Scientist: The target is a bacterial YdhG-like domain-containing protein, and the binder is a 65-residue helical minibinder.

Target sequence: MPKTTPNDASVAAFVAAVADPKRRADAETVCALMTEATGEQPQMWGTSIIGFGRYHYRYASGQEGDWPAVGLSPRKQALTLYVSAGFAEYDDLLARLGPHSTGKSCLYLKRLTDIDEQALRELVTAAFHHLHGRTLTA

Starting binder: QDIREIERRIDRLRRRLPSVRRALRRARRSGGSSSAVDDLEDAADEIEDRLFDEPAELRDALEQQ

Structure prediction before any mutation:
Amino acid sequence: MPKTTPNDASVAAFVAAVADPKRRADAETVCALMTEATGEQPQMWGTSIIGFGRYHYRYASGQEGDWPAVGLSPRKQALTLYVSAGFAEYDDLLARLGPHSTGKSCLYLKRLTDIDEQALRELVTAAFHHLHGRTLTA
Amino acid sequence: QDIREIERRIDRLRRRLPSVRRALRRARRSGGSSSAVDDLEDAADEIEDRLFDEPAELRDALEQQ
């Protein structure tokens, strides 16, 4: 079980089990936003990640894997959004977005009520189209 | 950054995640302290998030000359 892979577990059941009602509602809203923006249905990846679309990566070692093109996980510390394309081309969108922090390709939100949903939709749309269906080879 | 170093980091994270998840399951089953469960949840979450960051680093490294 070394890789996070897509599976048939219920996204609806996973979101319903989120204990904090504000985090649960925000997760529901982002799921709907990502479904609309990507045209993909949400799918569980591993135990905690909701993904939309996918891209494939081949490592120099010969190992391979799939990753969601975009996704989310309602974590305790944040609502984590996965923007697998990274943020290099999206400075203007991030400046409009509202309060957030970022890793290399993770976007961390506290509450969706503080966020410009149109900027988020534009970010998700652009990031999805950048990666979905691609194979990246090392 | 060296592509093989990035791939080695990915491999290490992938090996660590199952052990953290086993410890988390044990802590939940035994009614461990909420602090211990919280720490293990945070560790697992961090490892999963790092695993999303590393492919972006590989892509960036590949695009450098």
């Amino acid at each position: 079980m070394p890789k996070t892979t897509p599976n048939d577990a219920s996204v609806a059941a996973f979101v319903a089990a989120v204990a904090d009602p504000k985090r649960r509602a925000d997760a529901e809203t982002v799921c709907a936003l990502m479904t609309e923006a990507t045209g993909e249905q949400p799918q569980m990846w591993g135990t905690s990640i909701i993904g939309f679309g996918r891209y494939h990566y081949r490592y120099a070692s010969g190992q391979e894997g799939d990753w969601p093109a975009v996704g989310l996980s309602p974590r305790k510390q944040a609502l984590t959004l996965y923007v697998s394309a990274g943020f290099a081309e999206y400075d203007d969108l991030l400046a409009r977005l509202g309060p957030h922090s970022t890793g290399k390709s993770c976007l961390y939100l506290k509450r969706l009520t503080d966020i410009d949903e149109q900027a988020l939709r534009e970010l998700v749309t652009a990031a999805f189209h950048h990666l979905h269906g691609r194979t990246l080879t090392a | 950054q060296d592509i093989r170093e990035i791939e080695r980091r990915i491999d290490r994270l992938r090996r660590r995640l199952p052990s953290v998840r086993r410890a988390l399951r044990r802590a939940r089953r035994s009614g461990g302290s909420s602090s211990a469960v919280d720490d293990l949840e945070d560790a697992a979450d961090e490892i999963e998030d790092r695993l999303f960051d590393e492919p972006a680093e590989l892509r960036d490294a590949l695009e450098q000359q």

Where does the binder sit?

Colleague: Across strands and loops bearing the target's aromatic Tyr59, Trp67 and Tyr82 and its positively charged Arg75, Lys76 and Lys104. All structures and binding effects here are computed, not measured.

Scientist: Is the Asp49Leu and Glu57Asn variant predicted to strengthen or weaken binding?

Colleague: Predicted to weaken it greatly. On the binder's second helix, Asp49 forms a salt bridge with target Arg75 and hydrogen-bonds to target Tyr82, while Glu57 rests against target Lys104. Leucine can make neither polar bond, but no reliable pose emerges, and either mutation could be responsible.

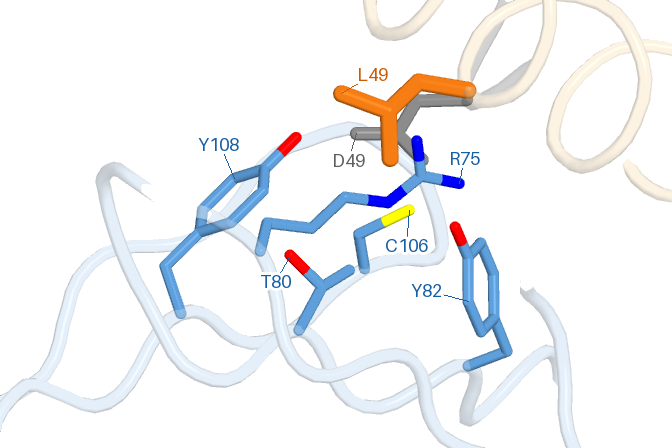
Asp49Leu near target Arg75, Tyr82 and Cys106, with the old side chain gray, the new one orange and target residues blue. In every panel, a dashed line is a polar contact in that particular model; only those that persist from model to model count as bonds in the text.

Scientist: Does Arg14Leu push affinity up or down, in your opinion?

Colleague: Neither direction, the prediction suggests, so it isn't kept. This first-helix position trades its hydrogen bond and packing with target Tyr59 for contact with target Pro2. The arginine seems dispensable.

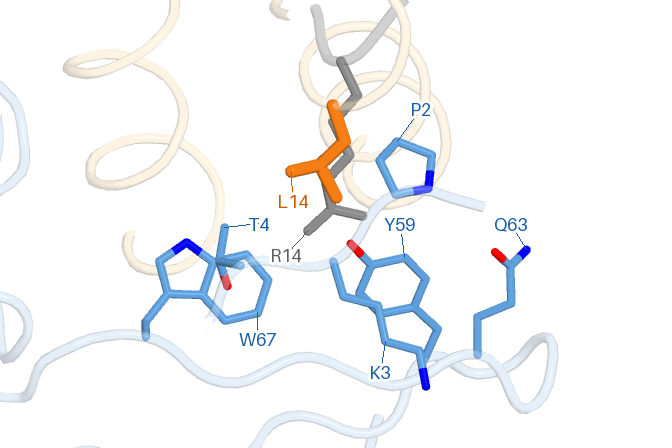
Arg14Leu with target Pro2 and Tyr59.

Scientist: I'm curious whether Glu7Asp with Glu48Ala leaves the target bound more firmly.

Colleague: No, far less firmly, as modelled. Binder Glu7, on the first helix, hydrogen-bonds to the target backbone at Ala60 and Ser61. Binder Glu48, on the second, touches target Ile49 and pairs with target Arg75. Aspartate may be too short and alanine lacks the charge, though the variant's placement is uncertain.

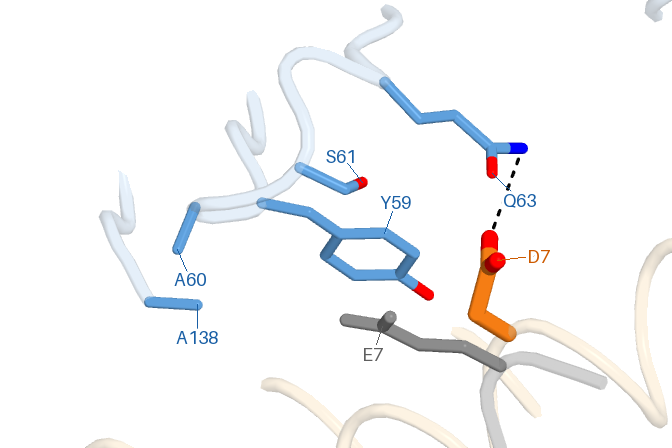
Glu7Asp beside target Tyr59, Ala60 and Ser61.

Scientist: What does Glu57Tyr do to binding?

Colleague: Nothing notable; predicted binding holds steady, and glutamate stays. Either side chain lies against target Lys104, so that contact apparently needs no negative charge.

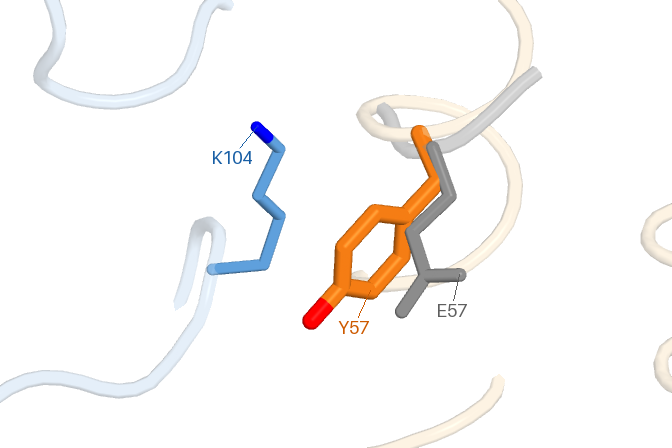
Glu57Tyr beside target Lys104.

Scientist: Would you expect Glu7Phe to loosen the binder's hold?

Colleague: Yes, the computed hold loosens. Phenylalanine still meets target Tyr59, but its ring cannot hydrogen-bond to the target backbone at Ala60 and Ser61, which probably explains the loss. Binder Arg14 also loses its hydrogen bond to that tyrosine.

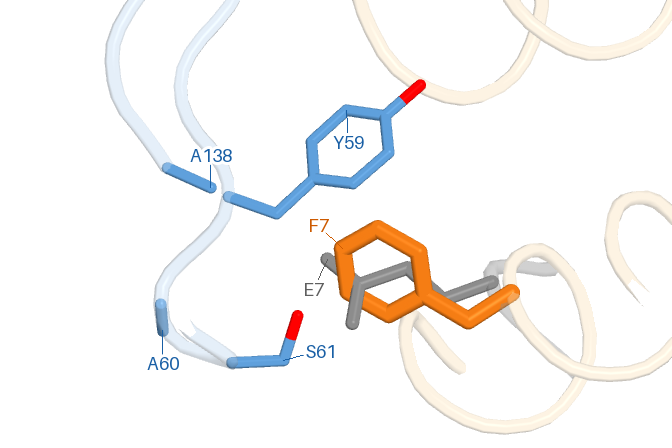
Glu7Phe with target Tyr59, Ala60 and Ser61.

Scientist: Is Arg59Ser predicted to strengthen or weaken binding?

Colleague: To weaken it. Binder Arg59, late in the second helix, hydrogen-bonds to the target backbone at Ser84 and Ala85. Serine probably cannot reach that far, although there is no dependable structure to confirm it.

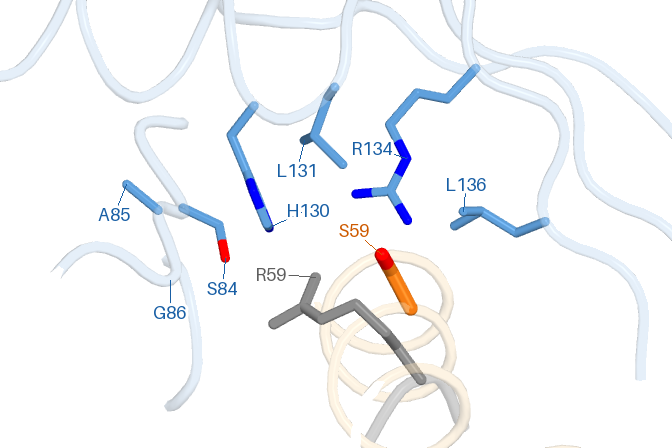
Arg59Ser near target Ser84, Ala85 and Leu136.

Scientist: Do Leu51Trp and Phe52Leu together push affinity up or down?

Colleague: Sharply down, by prediction. Binder Leu51 touches target Trp67, and binder Phe52 nestles among target Ile49, Trp67, Pro68 and Tyr82. Leucine might underfill that hydrophobic patch, or tryptophan might crowd it; the modelled complex is too uncertain to say.

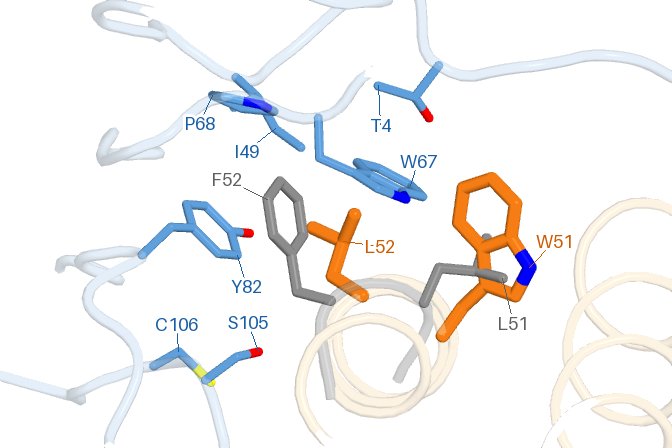
Leu51Trp and Phe52Leu among target Ile49, Trp67, Pro68 and Tyr82.

Scientist: Does Asp49Met with Asp60Gln hold the target more firmly than the best design so far?

Colleague: No, less firmly in the prediction, so the starting design stands. Methionine cannot replace binder Asp49's polar bonds, and glutamine cannot keep binder Asp60's salt bridge to target Lys104. Either could matter, and the variant has no trustworthy pose.

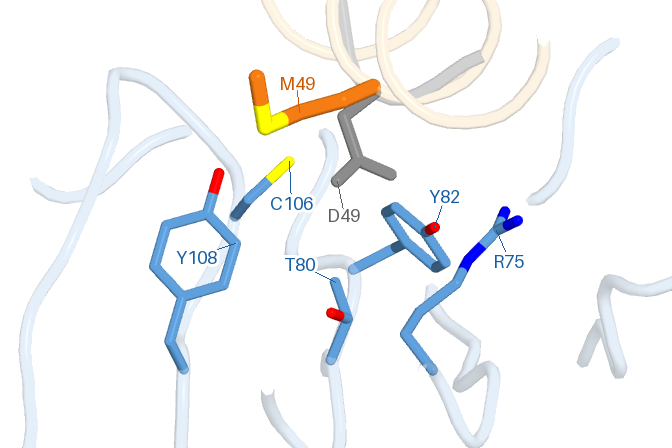
Asp49Met near target Arg75, Tyr82 and Cys106.

Scientist: What do Arg14Glu and Asp49Asn do to binding?

Colleague: They greatly strengthen predicted binding, and both are carried forward. Binder Asn49 gives up the salt bridge to target Arg75 but keeps the hydrogen bond to target Tyr82 and contact with target Cys106. Binder position 14 leaves target Tyr59 for target Lys3, where a negative charge plausibly fits. Elsewhere, binder Arg21 gains a hydrogen bond to target Thr47, as does binder Leu51's backbone to target Trp67. Neither mutation can be credited alone.

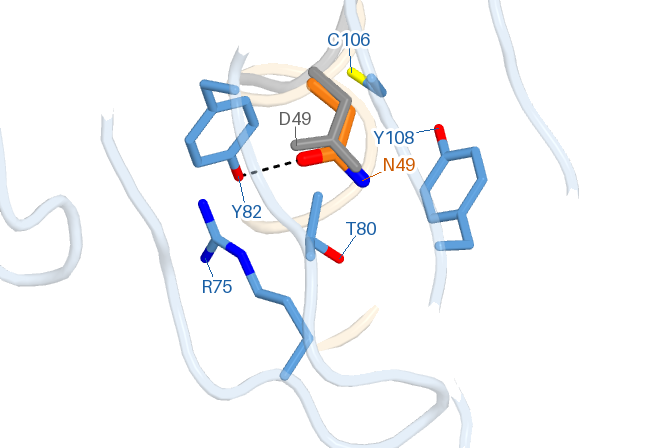
Asp49Asn with target Arg75, Tyr82 and Cys106.

Scientist: Would you expect Glu7Pro with Leu51Val to loosen this new design's hold?

Colleague: Yes, it is expected to loosen considerably. Binder Pro7 touches target Tyr59 and Gln63 but loses glutamate's bonds to the target backbone, and proline may strain the helix. Binder Val51 leans on target Trp67 without the earlier hydrogen bond, and binder Phe52 loses its backbone bond to target Ser105.

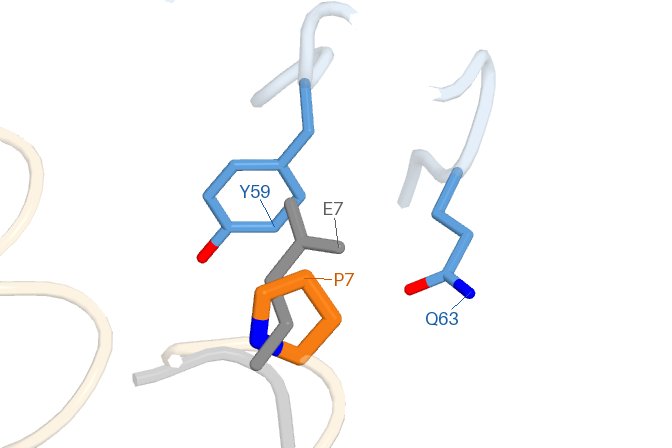
Glu7Pro near target Tyr59 and Gln63, with the old binder laid onto the new pose.

Scientist: Is the Asp11Phe and Asp42Tyr variant predicted to strengthen or weaken binding?

Colleague: To weaken it severely. Binder position 11, on the first helix, moves from target Met1 to target Tyr59, Ser61 and Gln63. Binder position 42, on the second, swaps a salt bridge with target Lys76 for contact with target Gln77. The aromatic packing may not repay the lost charge pair.

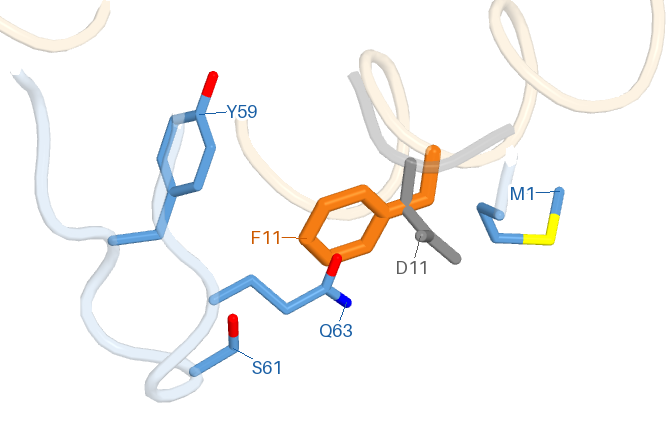
Asp11Phe with target Met1, Tyr59, Ser61 and Gln63.

Scientist: I'd welcome your opinion on whether Leu58Trp pushes affinity up or down.

Colleague: Up, as computed, and it joins the best design so far. Near the end of the second helix, leucine touches just target Tyr59, whereas tryptophan also reaches target Tyr57, Leu136 and Ala138. The larger ring probably buries hydrophobic surface that leucine leaves open.

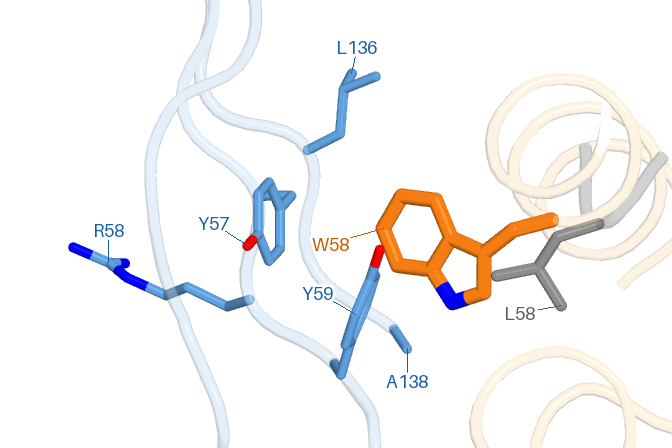
Leu58Trp among target Tyr57, Tyr59, Leu136 and Ala138.

Scientist: Do Arg59Val and Gln64Asn leave the target bound more firmly?

Colleague: No, about as firmly, by prediction, and neither is kept. Valine retains contact with target Leu136 but loses arginine's hydrogen bonds to target Tyr55 and Ser84. Binder position 64 makes no lasting contact either way. Hydrophobic packing, or new bonds from binder Glu14 to target Thr4, may compensate.

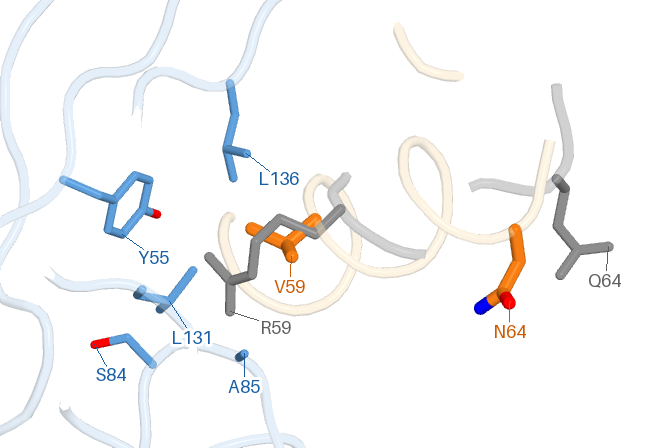
Arg59Val and Gln64Asn with target Tyr55, Ser84 and Leu136.

Scientist: What does Asp60Gln do by itself?

Colleague: Nothing notable to modelled binding, so aspartate stays. The salt bridge to target Lys104 becomes a hydrogen bond. That points to Asp49Met as the likelier cause of the earlier paired loss, though the surrounding design differs.

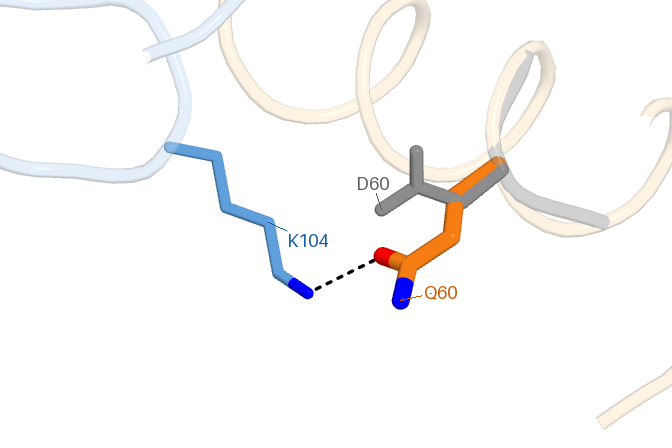
Asp60Gln beside target Lys104.

Scientist: Would you expect Asp11Gln with Asn49Arg to loosen the hold?

Colleague: Yes, the predicted hold loosens. Binder Gln11 hydrogen-bonds to target Gln63, which aspartate only grazes, but binder Arg49 abandons target Tyr82 and Cys106 for target Tyr108. A long, positive side chain may be ill suited near target Arg75, though its effect isn't isolated.

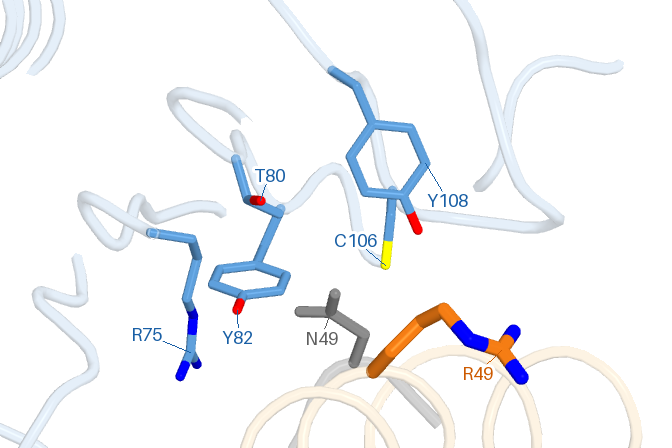
Asn49Arg with target Arg75, Tyr82, Cys106 and Tyr108.

Scientist: Is Glu7Lys with Leu17Ala predicted to strengthen or weaken binding?

Colleague: To weaken it greatly, with no convincing bound arrangement. Lysine cannot accept hydrogen bonds from the target backbone as binder Glu7 can. Binder Leu17 only brushes target Thr4, although shrinking it could affect the binder's own packing.

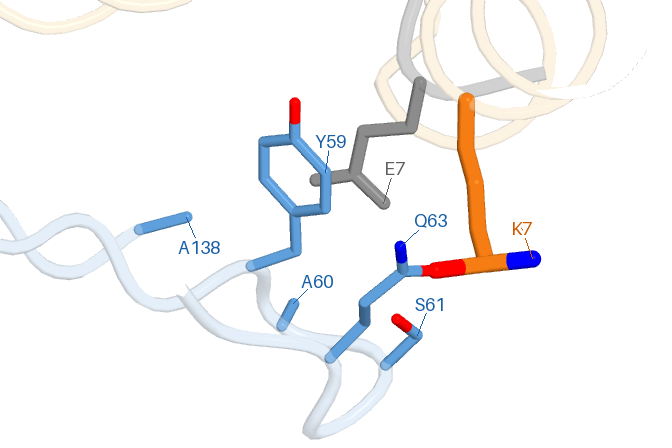
Glu7Lys near target Tyr59, Ala60 and Ser61.

Scientist: Does Ile10Val push affinity up or down?

Colleague: Neither, it seems from the prediction, so isoleucine stays. Both side chains merely skim target Tyr59 from the first helix, so there is probably little to lose.

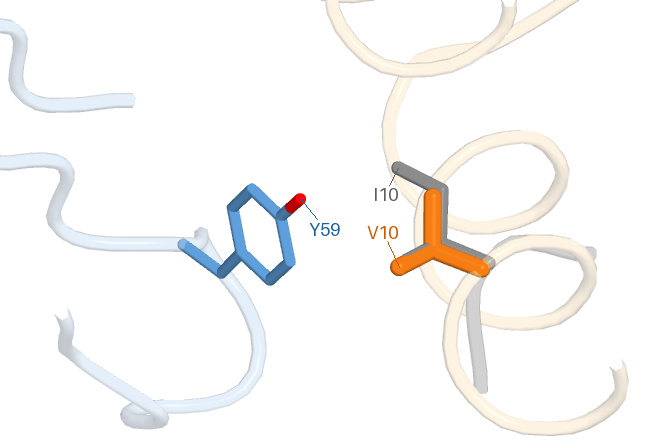
Ile10Val beside target Tyr59.

Scientist: I'm curious whether Arg21Tyr with Asp42Asn binds more firmly than the best design so far.

Colleague: No, far less firmly, as computed. Binder Arg21 hydrogen-bonds to target Thr47, and binder Asp42 pairs with target Lys76. Disrupting either could be costly, but the variant cannot be placed reliably.

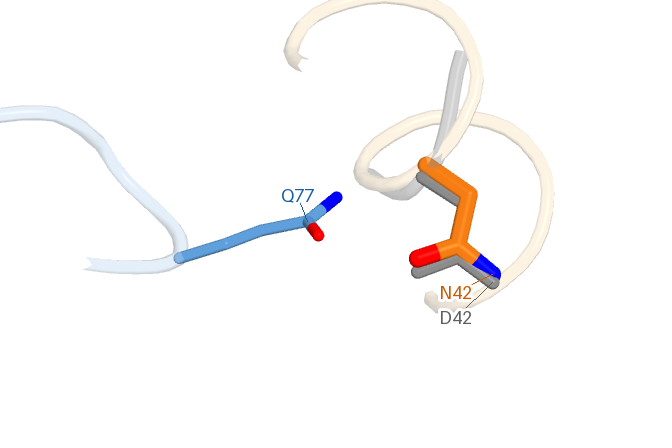
Asp42Asn near target Gln77, with the old binder laid onto the new pose.

Scientist: Which design is best overall?

Colleague: The one carrying Arg14Glu, Asp49Asn and Leu58Trp. It is predicted to bind far better than the start, with a confidently modelled interface.

Final binder: QDIREIERRIDRLERRLPSVRRALRRARRSGGSSSAVDDLEDAADEIENRLFDEPAEWRDALEQQ

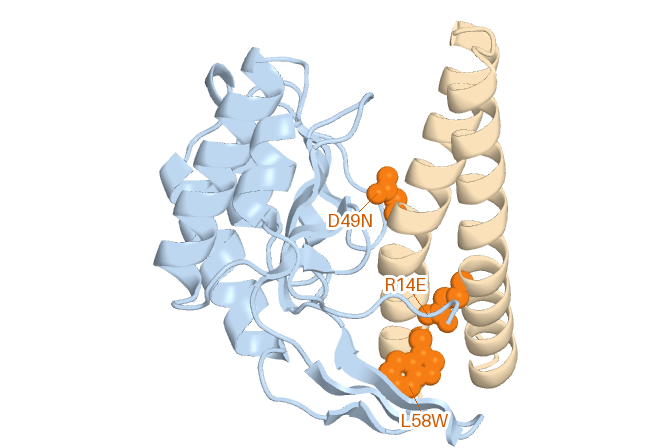
The whole final complex, with the target pale blue, the binder pale orange and the side chains of binder Glu14, Asn49 and Trp58 as orange spheres.

Scientist: So what does this target want from a binder?

Colleague: The predictions favor aromatic anchors surrounded by well-placed polar groups. Binder position 58 benefits from a large ring against target Tyr57, Tyr59 and Leu136, and binder position 7 prefers glutamate, which reaches the target backbone at Ala60 and Ser61.

Paired mutations suggest the rest less directly. Keep binder Phe52 in the patch around target Trp67, and a compact polar residue such as Asn49 facing target Tyr82. Place acids at binder positions 14, 42 and 48, opposite target Lys3, Lys76 and Arg75 respectively. Binder positions 10, 57 and 60 tolerate some change, and position 59 appears to accept arginine or valine.

The predictions disfavor replacing binder Glu7, serine at binder position 59, hydrophobic or long positive side chains at 49, and variants that remove the charge at 42 or 48.